# Fitting a helical minibinder to a pseudouridine synthase

The binder covers a patch of a gammaproteobacterial pseudouridine synthase where a helix lies beside several β-strands and exposed nonpolar side chains mix with acidic ones. It is a 68-residue minibinder that meets this surface with two helices.

Target sequence: MTSDGGNQPAGEKLQKVLARAGLGSRREMEAAIQAGRVRIEGRTAKLGDRARPRDHVELDGRTVQRVHREPPRRVLLYNKPEGEVTTRSDPEGRSTVFERLPRTPGRWIAVGRLDINSQGLLLFTNDGELANALMHPSTGVEREYACRIHGEVTEEMVHRLVDGVELEDGPAHFEVVESGMPVDEPQEGTNAWYHVIVTEGRRREVRRLWESQGVTVSRLIRVRYGPMVMPRDLRRGQLRELDEAGKRELYEHVGLTPPEPVRRPAPQRRRRRGRKRR

Starting binder sequence: MSLLEQYQREYGGLSRMFAWLRERLEERYASGKQSEAQFRRRLGILEERFARKFREAYERYREKVAAQ

Modelled complex:
């Protein structure tokens, strides 16, 4: 917790402010300052200048939005398609989940990972505390997957999966297994869908659990991460920013204080005399 | 078998599965492997999921009755 809410900041190095605003690396912003491209409070900035939250700063004649003392805390929902890797850089040059993210103060952090051949809900946040809490084993945040299974699934298999199975990295289990499991009704063919819940994020855990029972997972889709359920209208490959209500729910789920809502100025209606642009 | 008896059988199967999953969840909580907050969340998920399954089963029954 770094908030010092009652104190006015002394100001931050200008290149740091510019980099936090998403305009480039800190070194790139230092170069921009040295080149005379940055103005602060109506004057040309110099390397070493500091900006306070309310200072007017321009880069190349355009106003820099001050992402001031605390950057807005943001969360994105992403419906990850197959074929994207969950890493910042891929030695093989494949598309990554980070490539199409919008700019943000700070950097986007993926909450957990999905394998390249898995689909579904992947969260991003620029709040490291939230990301850590959502991923930390001790919080036990629930992840739900829809699985298409090749092979016959029996009641005994479901019981073993729920009771627990020893994997090479320790015991694992599903908290819930459902769908296509009524004891009294036969399943059609050898391909059926199941929903499962795990409370941790070990590598390939859902696939390994099913494989331990002699069946394989032909499709794996994460449909829930904690309180966040995949929206029905979020298409594969689409991003959606979580609204304030959703953020509150997510933070509270892991015992964190939700950020204050981002305030938007009221539309100007001309208390000026009757005018309106905007 | 009548449509009602088919529905009652489906309902019974759902009820038994729900009870079994809840019992397993309760056992993990009683063993100290999860906190009360984790238990309540997971129980809530289970309850919500099966409430939907019970409703869907009833809706399918009503649709079949209406089609007679």
């Amino acid at each position: 917790m770094t908030s010092d809410g009652g104190n006015q900041p002394a100001g931050e190095k200008l290149q740091k402010v510019l980099a936090r605003a998403g305009l480039g690396s800190r070194r790139e912003m230092e170069a921009a300052i040295q080149a005379g491209r940055v103005r602060i409070e109506g004057r040309t900035a110099k390397l070493g200048d500091r900006a306070r939250p309310r200072d007017h700063v321009e880069l190349d004649g355009r106003t820099v939005q001050r992402v001031h003392r605390e950057p807005p805390r943001r969360v994105l929902l992403y419906n990850k398609p197959e074929g994207e890797v969950t890493t910042r850089s891929d030695p093989e040059g494949r598309s990554t989940v980070f490539e199409r993210l919008p700019r943000t103060p700070g950097r986007w952090i993926a909450v957990g990972r999905l394998d390249i051949n898995s689909q579904g809900l992947l969260l991003f946040t620029n709040d490291g505390e939230l990301a850590n809490a959502l991923m930390h084993p001790s919080t036990g945040v629930e992840r739900e997957y829809a699985c298409r299974i090749h092979g016959e699934v029996t009641e005994e298999m479901v019981h073993r999966l729920v009771d627990g199975v020893e994997l090479e990295d320790g015991p694992a289990h599903f908290e819930v297994v459902e769908s296509g499991m009524p004891v009294d009704e036969p399943q059609e063919g050898t391909n059926a869908w199941y929903h499962v819940i795990v409370t941790e994020g070990r590598r390939r855990e859902v696939r390994r659990l099913w494989e331990s029972q002699g069946v394989t997972v032909s499709r794996l889709i994460r449909v829930r991460y904690g309180p966040m359920v995949m929206p029905r209208d979020l298409r594969r490959g689409q991003l959606r920013e979580l609204d304030e209500a959703g953020k509150r729910e997510l933070y509270e789920h892991v015992g964190l204080t939700p950020p204050e809502p981002v305030r938007r100025p009221a539309p100007q209606r001309r208390r000026r005399r009757g005018r309106k642009r905007r | 078998m009548s449509l009602l008896e088919q529905y009652q059988r489906e309902y019974g199967g759902l009820s038994r599965m729900f009870a079994w999953l809840r019992e397993r969840l309760e056992e993990r909580y009683a063993s100290g492997k999860q906190s009360e907050a984790q238990f309540r969340r997971r129980l809530g998920i289970l309850e919500e999921r099966f409430a939907r399954k019970f409703r869907e089963a009833y809706e399918r029954y009503r649709e079949k009755v209406a089609a007679q």

Binder helix 1 lies mainly along the target helix carrying H159, V162 and D163. Binder helix 2 crosses the strands carrying E142, V176, E178 and I197. All structures here are computer models, and all effects on binding are predicted from them rather than measured. Each variant is compared with the template, the best design so far, and its mutations are carried forward only if it ranks higher.

## 1. L21E

Binder L21, in helix 1, rests against target V162 and V176. Replacing it with glutamate brings a large predicted loss, and the model finds no reliable placement for the binder. The likely cause is the cost of burying a carboxylate against valines, which cannot replace its hydrogen bonds to water.

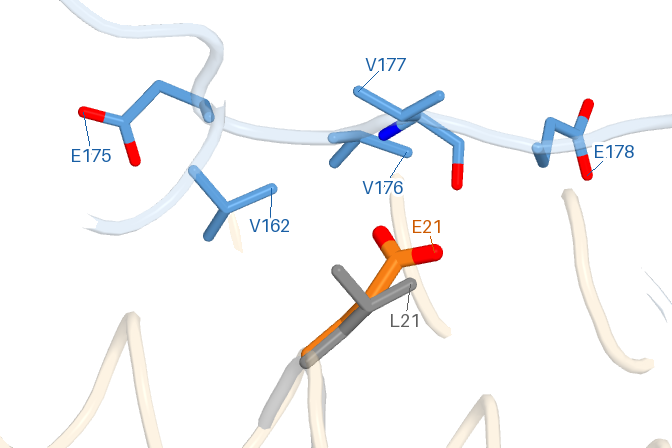
L21E is laid onto the template's pose, with the old side chain gray, the new one orange, and target residues, including V162 and V176, blue. Here and below, any dashes link polar atoms that lie close in one sampled model; only those that persist from model to model count as bonds in the text.

## 2. R42K

In binder helix 2, R42 forms salt bridges with target E142 and E175, touches T199 and hydrogen-bonds to the G140 backbone. Lysine is predicted to be tolerated, and the template stays unchanged. K42 keeps only the E175 and T199 contacts, suggesting that arginine's wider polar network brings little net benefit.

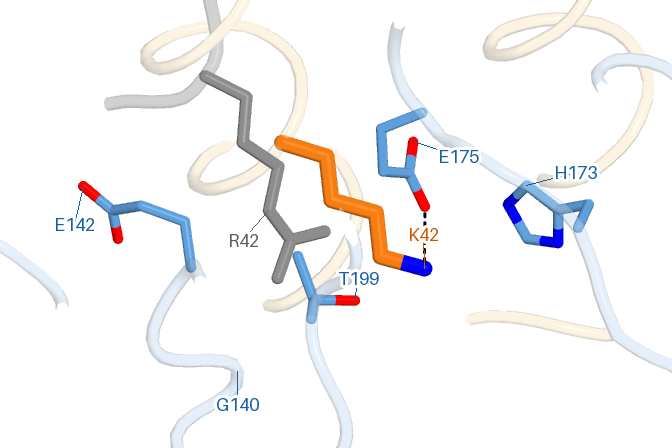
R42K is shown among target G140, E142, E175 and T199.

## 3. R42S

Serine now replaces the same arginine, removing the long side chain that spans target E142 and E175. The variant ranks higher and becomes the template. S42 hydrogen-bonds to E175, and the binder shifts, bringing its R49 against target V176 and I197. Removing a long, charged residue may let helix 2 settle more comfortably, even at the expense of salt bridges.

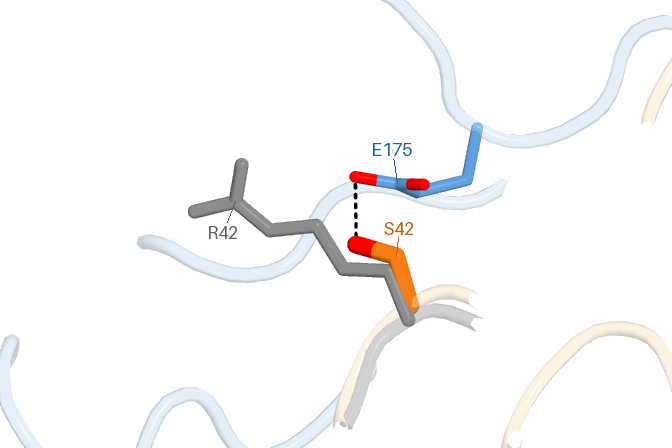
R42S appears beside target E175, with the old binder laid onto the new pose.

## 4. M17R+W20T

Both mutations fall in binder helix 1, where M17 grazes target E178 and W20 covers V158, H159 and V162. Together they are predicted to be severely damaging. No dependable pose emerges. Reduced nonpolar cover, threonine's low helix propensity or the added charge could each contribute, and their effects cannot be separated here.

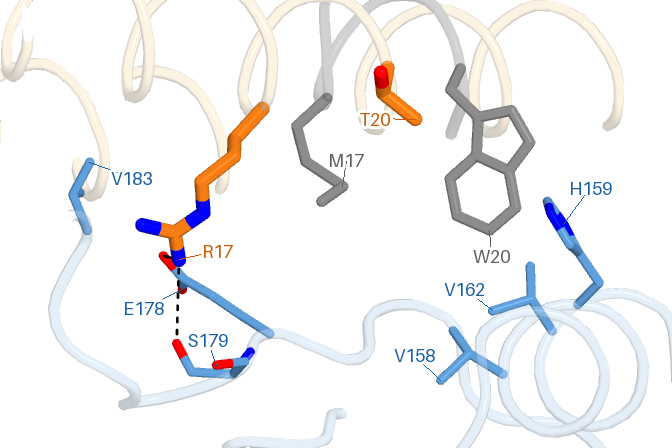
M17R+W20T is shown with target V158, H159, V162 and E178.

## 5. W20N+R41N

Asparagine replaces both binder W20, which lies on the target helix, and R41, which meets the target loop at T139 and G140. By the model, this variant is less likely to bind. The binder adopts a different pose: its N20 has no lasting partner, while N41 touches target P227 and H253 and hydrogen-bonds to E249. Uncovering the target helix may be costly, but either mutation could be responsible.

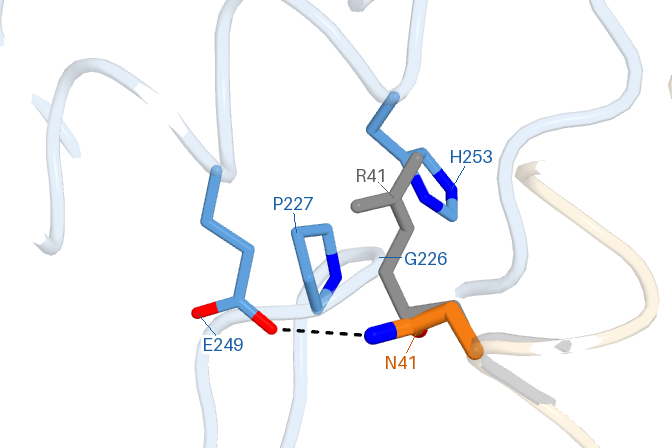
R41N is shown near target P227, E249 and H253, with the old binder laid onto the new pose.

## 6. L46N

Binder L46, in helix 2, only brushes target E175 and V176 in this template. With asparagine in its place, the variant ranks far lower and cannot be docked with confidence. Such light contacts hardly explain the size of the loss. Leucine may shield V176 from water or support the binder's own fold, jobs that suit a short, polar side chain poorly.

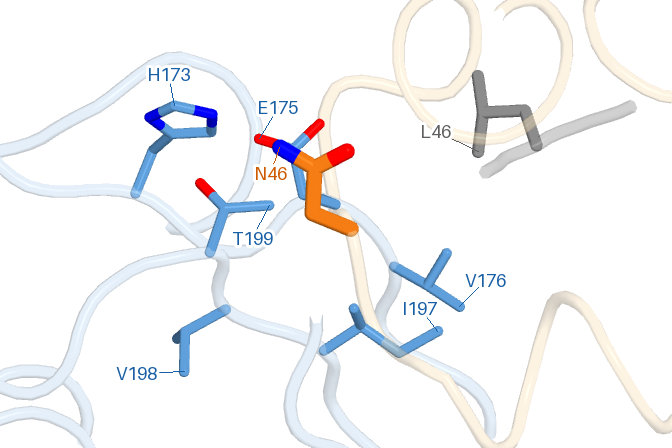
L46N is laid onto the template's pose near target E175, V176 and I197.

## 7. S42L+Y58F

This variant alters binder S42, which hydrogen-bonds to target E175, and Y58, which sits farther along helix 2 without a consistent target contact. The pair is predicted to stabilize the complex, and both mutations enter the template.

L42 packs against target E175 and T199, while F58 stays off the interface. The pose shifts, letting binder Q34 hydrogen-bond to E175 and binder R41 engage target E142 and H253. Leucine plausibly fills space without restoring the charge of arginine or lysine, though a contribution from Y58F cannot be excluded.

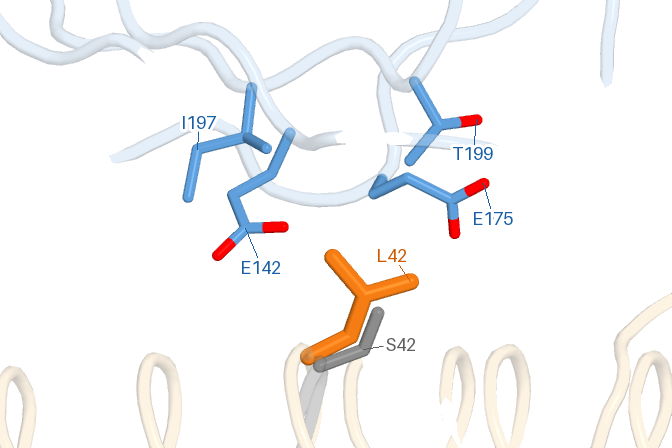
S42L is shown with target E175 and T199, with the old binder laid onto the new pose.

## 8. I45R

Binder I45, in helix 2, sits against target E142, I197 and R224. Arginine here gives a predicted loss. It still reaches I197 but places its positive charge close to R224, and binder L21 loses contact with target V176. Repulsion is a likely cause: even a largely acidic surface can be locally positive.

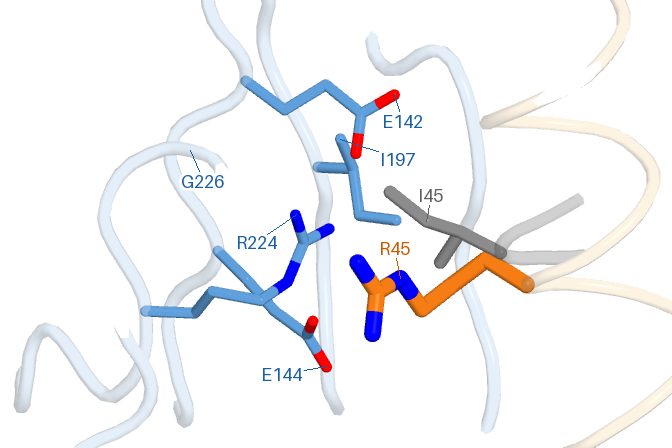
I45R is shown with target E142, I197 and R224.

## 9. K53R

Binder K53, in helix 2, touches target E178 and hydrogen-bonds to the S179 backbone. The arginine variant ranks about level with the template, so lysine stays. R53 keeps those contacts and adds a salt bridge to E178, whose attraction may only just repay the cost of displacing water.

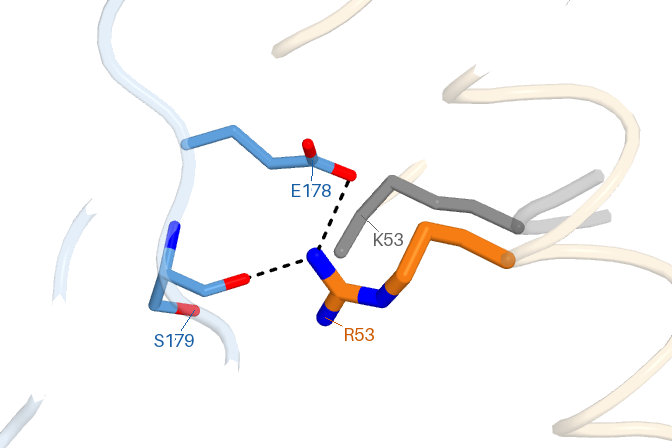
K53R appears beside target E178 and S179.

## 10. L46H

Histidine replaces binder L46, which now rests on target V176. The mutation is predicted to destabilize the complex. H46 makes only glancing contact with the valine. Taken with L46N, this suggests that the position needs a nonpolar side chain.

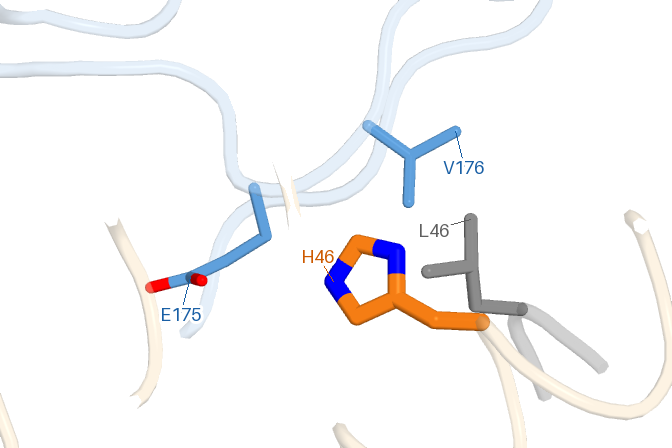
L46H is shown next to target E175 and V176.

## 11. W20V

Binder W20, lying against target H159 and V162, is cut down to valine. The predicted effect is neutral, and the template keeps tryptophan. V20 touches only H159, so the full bulk of the indole ring appears dispensable, at least when its replacement is nonpolar.

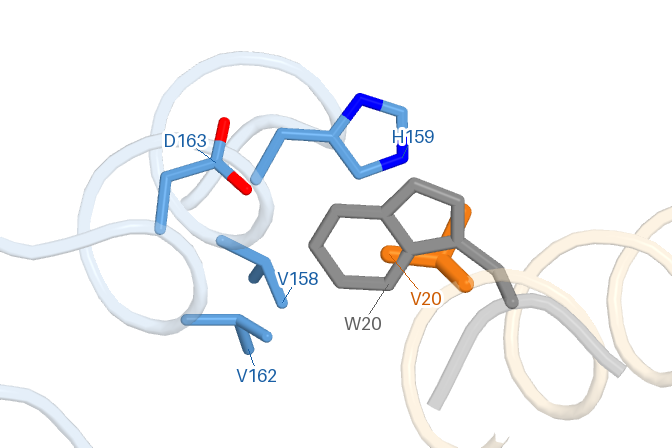
W20V is shown with target V158, H159, V162 and D163.

## 12. L25M

In binder helix 1, L25 scarcely reaches target E175. Methionine is predicted to be advantageous and joins the template. M25 packs against E175, probably because its longer, flexible side chain closes a gap that branched leucine leaves open. Even a glutamate offers methylene groups for such packing.

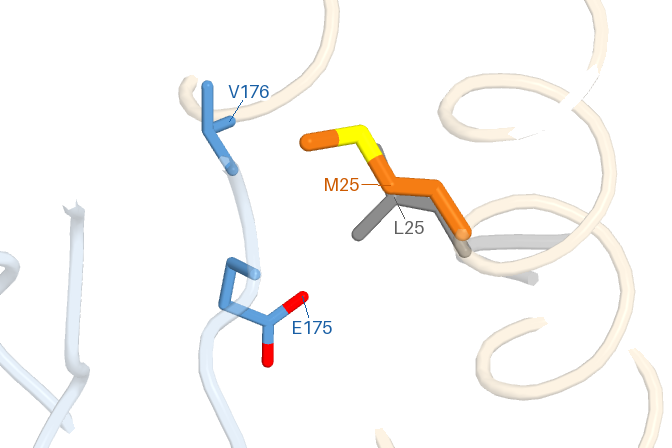
L25M appears near target E175 and V176.

## 13. W20F

Phenylalanine replaces binder W20, which in this template touches target H159, V162 and D163. The result is a predicted gain, and the mutation is carried forward. F20 retains H159 and V162. Elsewhere, binder R52 gains a salt bridge with target E178, and binder R49 leaves target H195. The phenyl ring may be a good intermediate size, reaching V162 as valine does not, without crowding D163.

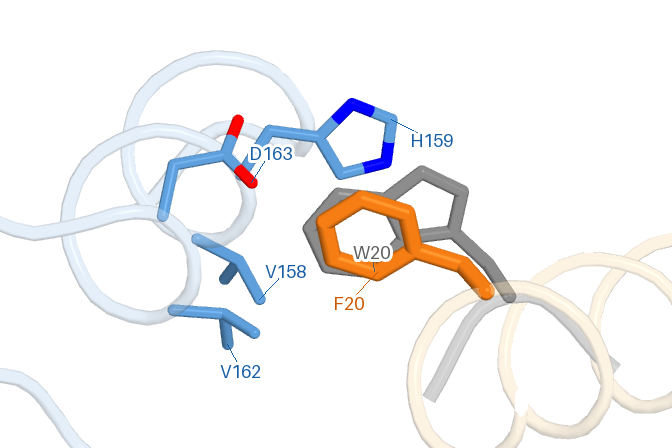
W20F is shown against target H159, V162 and D163.

## 14. R41L

Binder R41, in helix 2, forms a salt bridge with target E142 and leans on H253. The leucine variant ranks lower. L41 touches E142 but cannot pair with its charge, while binder L42 and I45 lose contact with target T199 and E142, respectively. Arginine seems to help hold this stretch of helix in place.

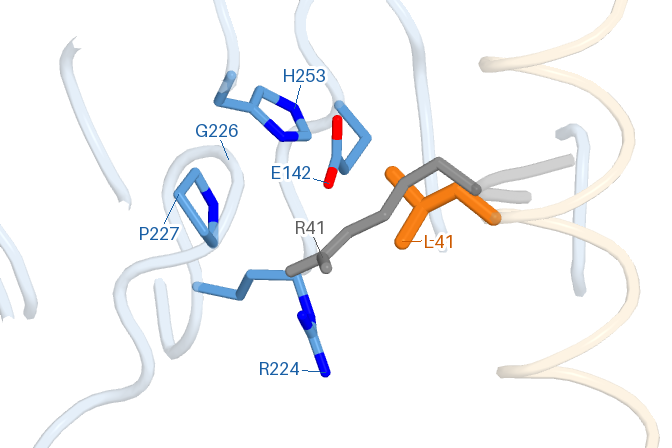
R41L is shown with target E142, R224 and H253.

## 15. R24F

In binder helix 1, R24 lies across target V162 and forms a salt bridge with D163. Phenylalanine is predicted to be damaging. Its ring touches both residues, but the salt bridge is gone. Arginine probably suits the site because it offers a hydrocarbon stem to the valine and a charged tip to the aspartate.

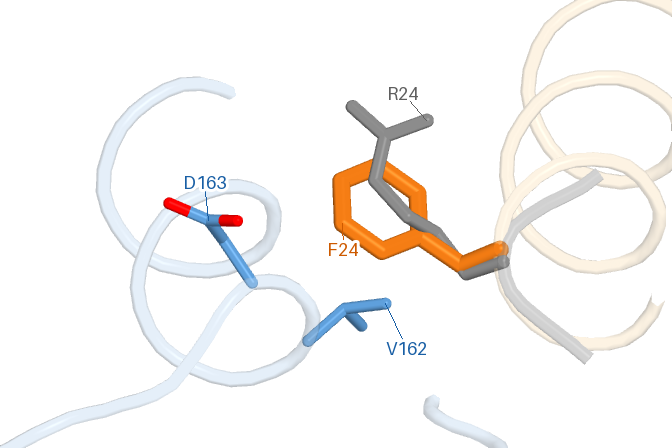
R24F appears beside target V162 and D163.

## 16. R28L

Binder R28, in helix 1, hydrogen-bonds to target H173 and the V162 backbone, and pairs with E175. Changing it to leucine makes binding less likely, by the model. L28 keeps only packing against H173, and binder M25 loses contact with E175. The loss probably reflects polar links that a hydrocarbon side chain cannot reproduce.

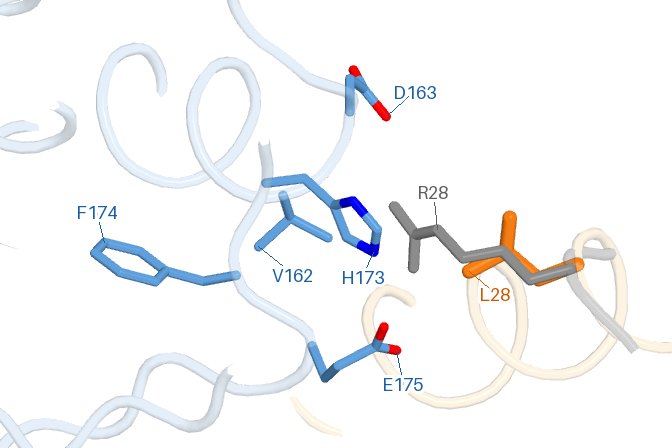
R28L is shown among target V162, H173 and E175.

## 17. R24I+R41Y

These mutations replace the binder arginines paired with target D163 and E142. The combination is predicted to destabilize the complex greatly. I24 keeps contact with target V162, and Y41 touches E142 and H253 and hydrogen-bonds to R224. Binder R16 gains a salt bridge to target E155. These contacts apparently cannot make up for the lost charge pairs and reduced packing by binder M25 and I45, although each mutation's share is unknown.

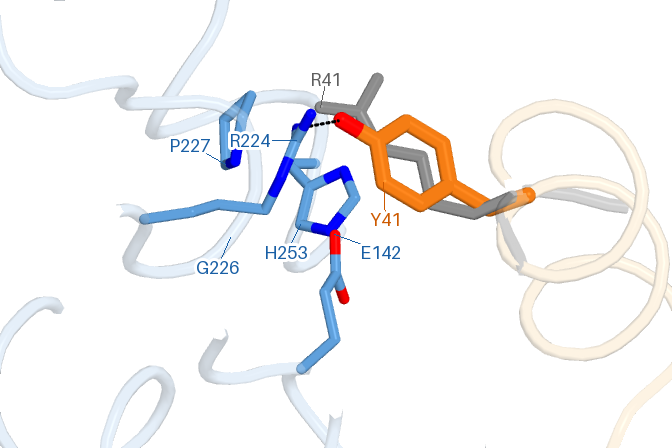
R41Y is shown with target E142, R224 and H253.

## What the target wants from a binder

The best design is variant 13, which carries W20F+L25M+R42L+Y58F relative to the start. It ranks far higher than the starting binder, and its interface is modelled with confidence.

Final binder sequence: MSLLEQYQREYGGLSRMFAFLRERMEERYASGKQSEAQFRRLLGILEERFARKFREAFERYREKVAAQ

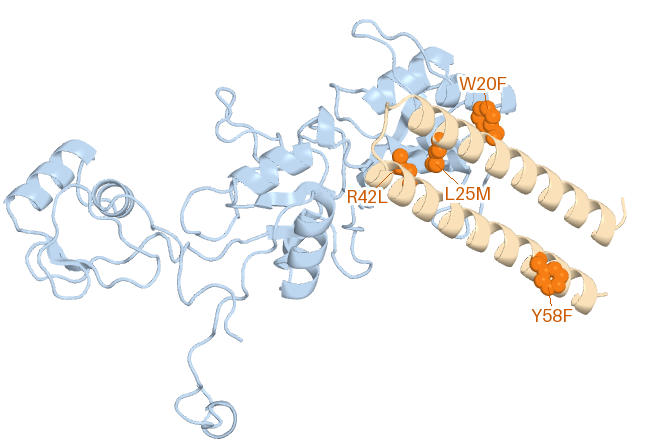
The final complex is shown with the target pale blue, the binder pale orange and the side chains that differ from the start as orange spheres.

The predictions favor a nonpolar center, with binder L21 and L46 over target V162 and V176, and binder I45 against target I197. Around it, they favor phenylalanine at binder position 20, methionine at 25 and an uncharged residue at 42, where leucine ranks best but is tested only alongside Y58F.

They also favor arginine at binder positions 24, 28 and 41, paired with target D163, E175 and E142, respectively. Salt bridges at positions 42 and 53 bring no evident predicted advantage, so each charge pair must be judged in its setting. By the model, the changes to avoid are polar side chains at 21 or 46, a positive charge at 45 beside target R224, and hydrophobic replacements for the arginines at 24, 28 and 41.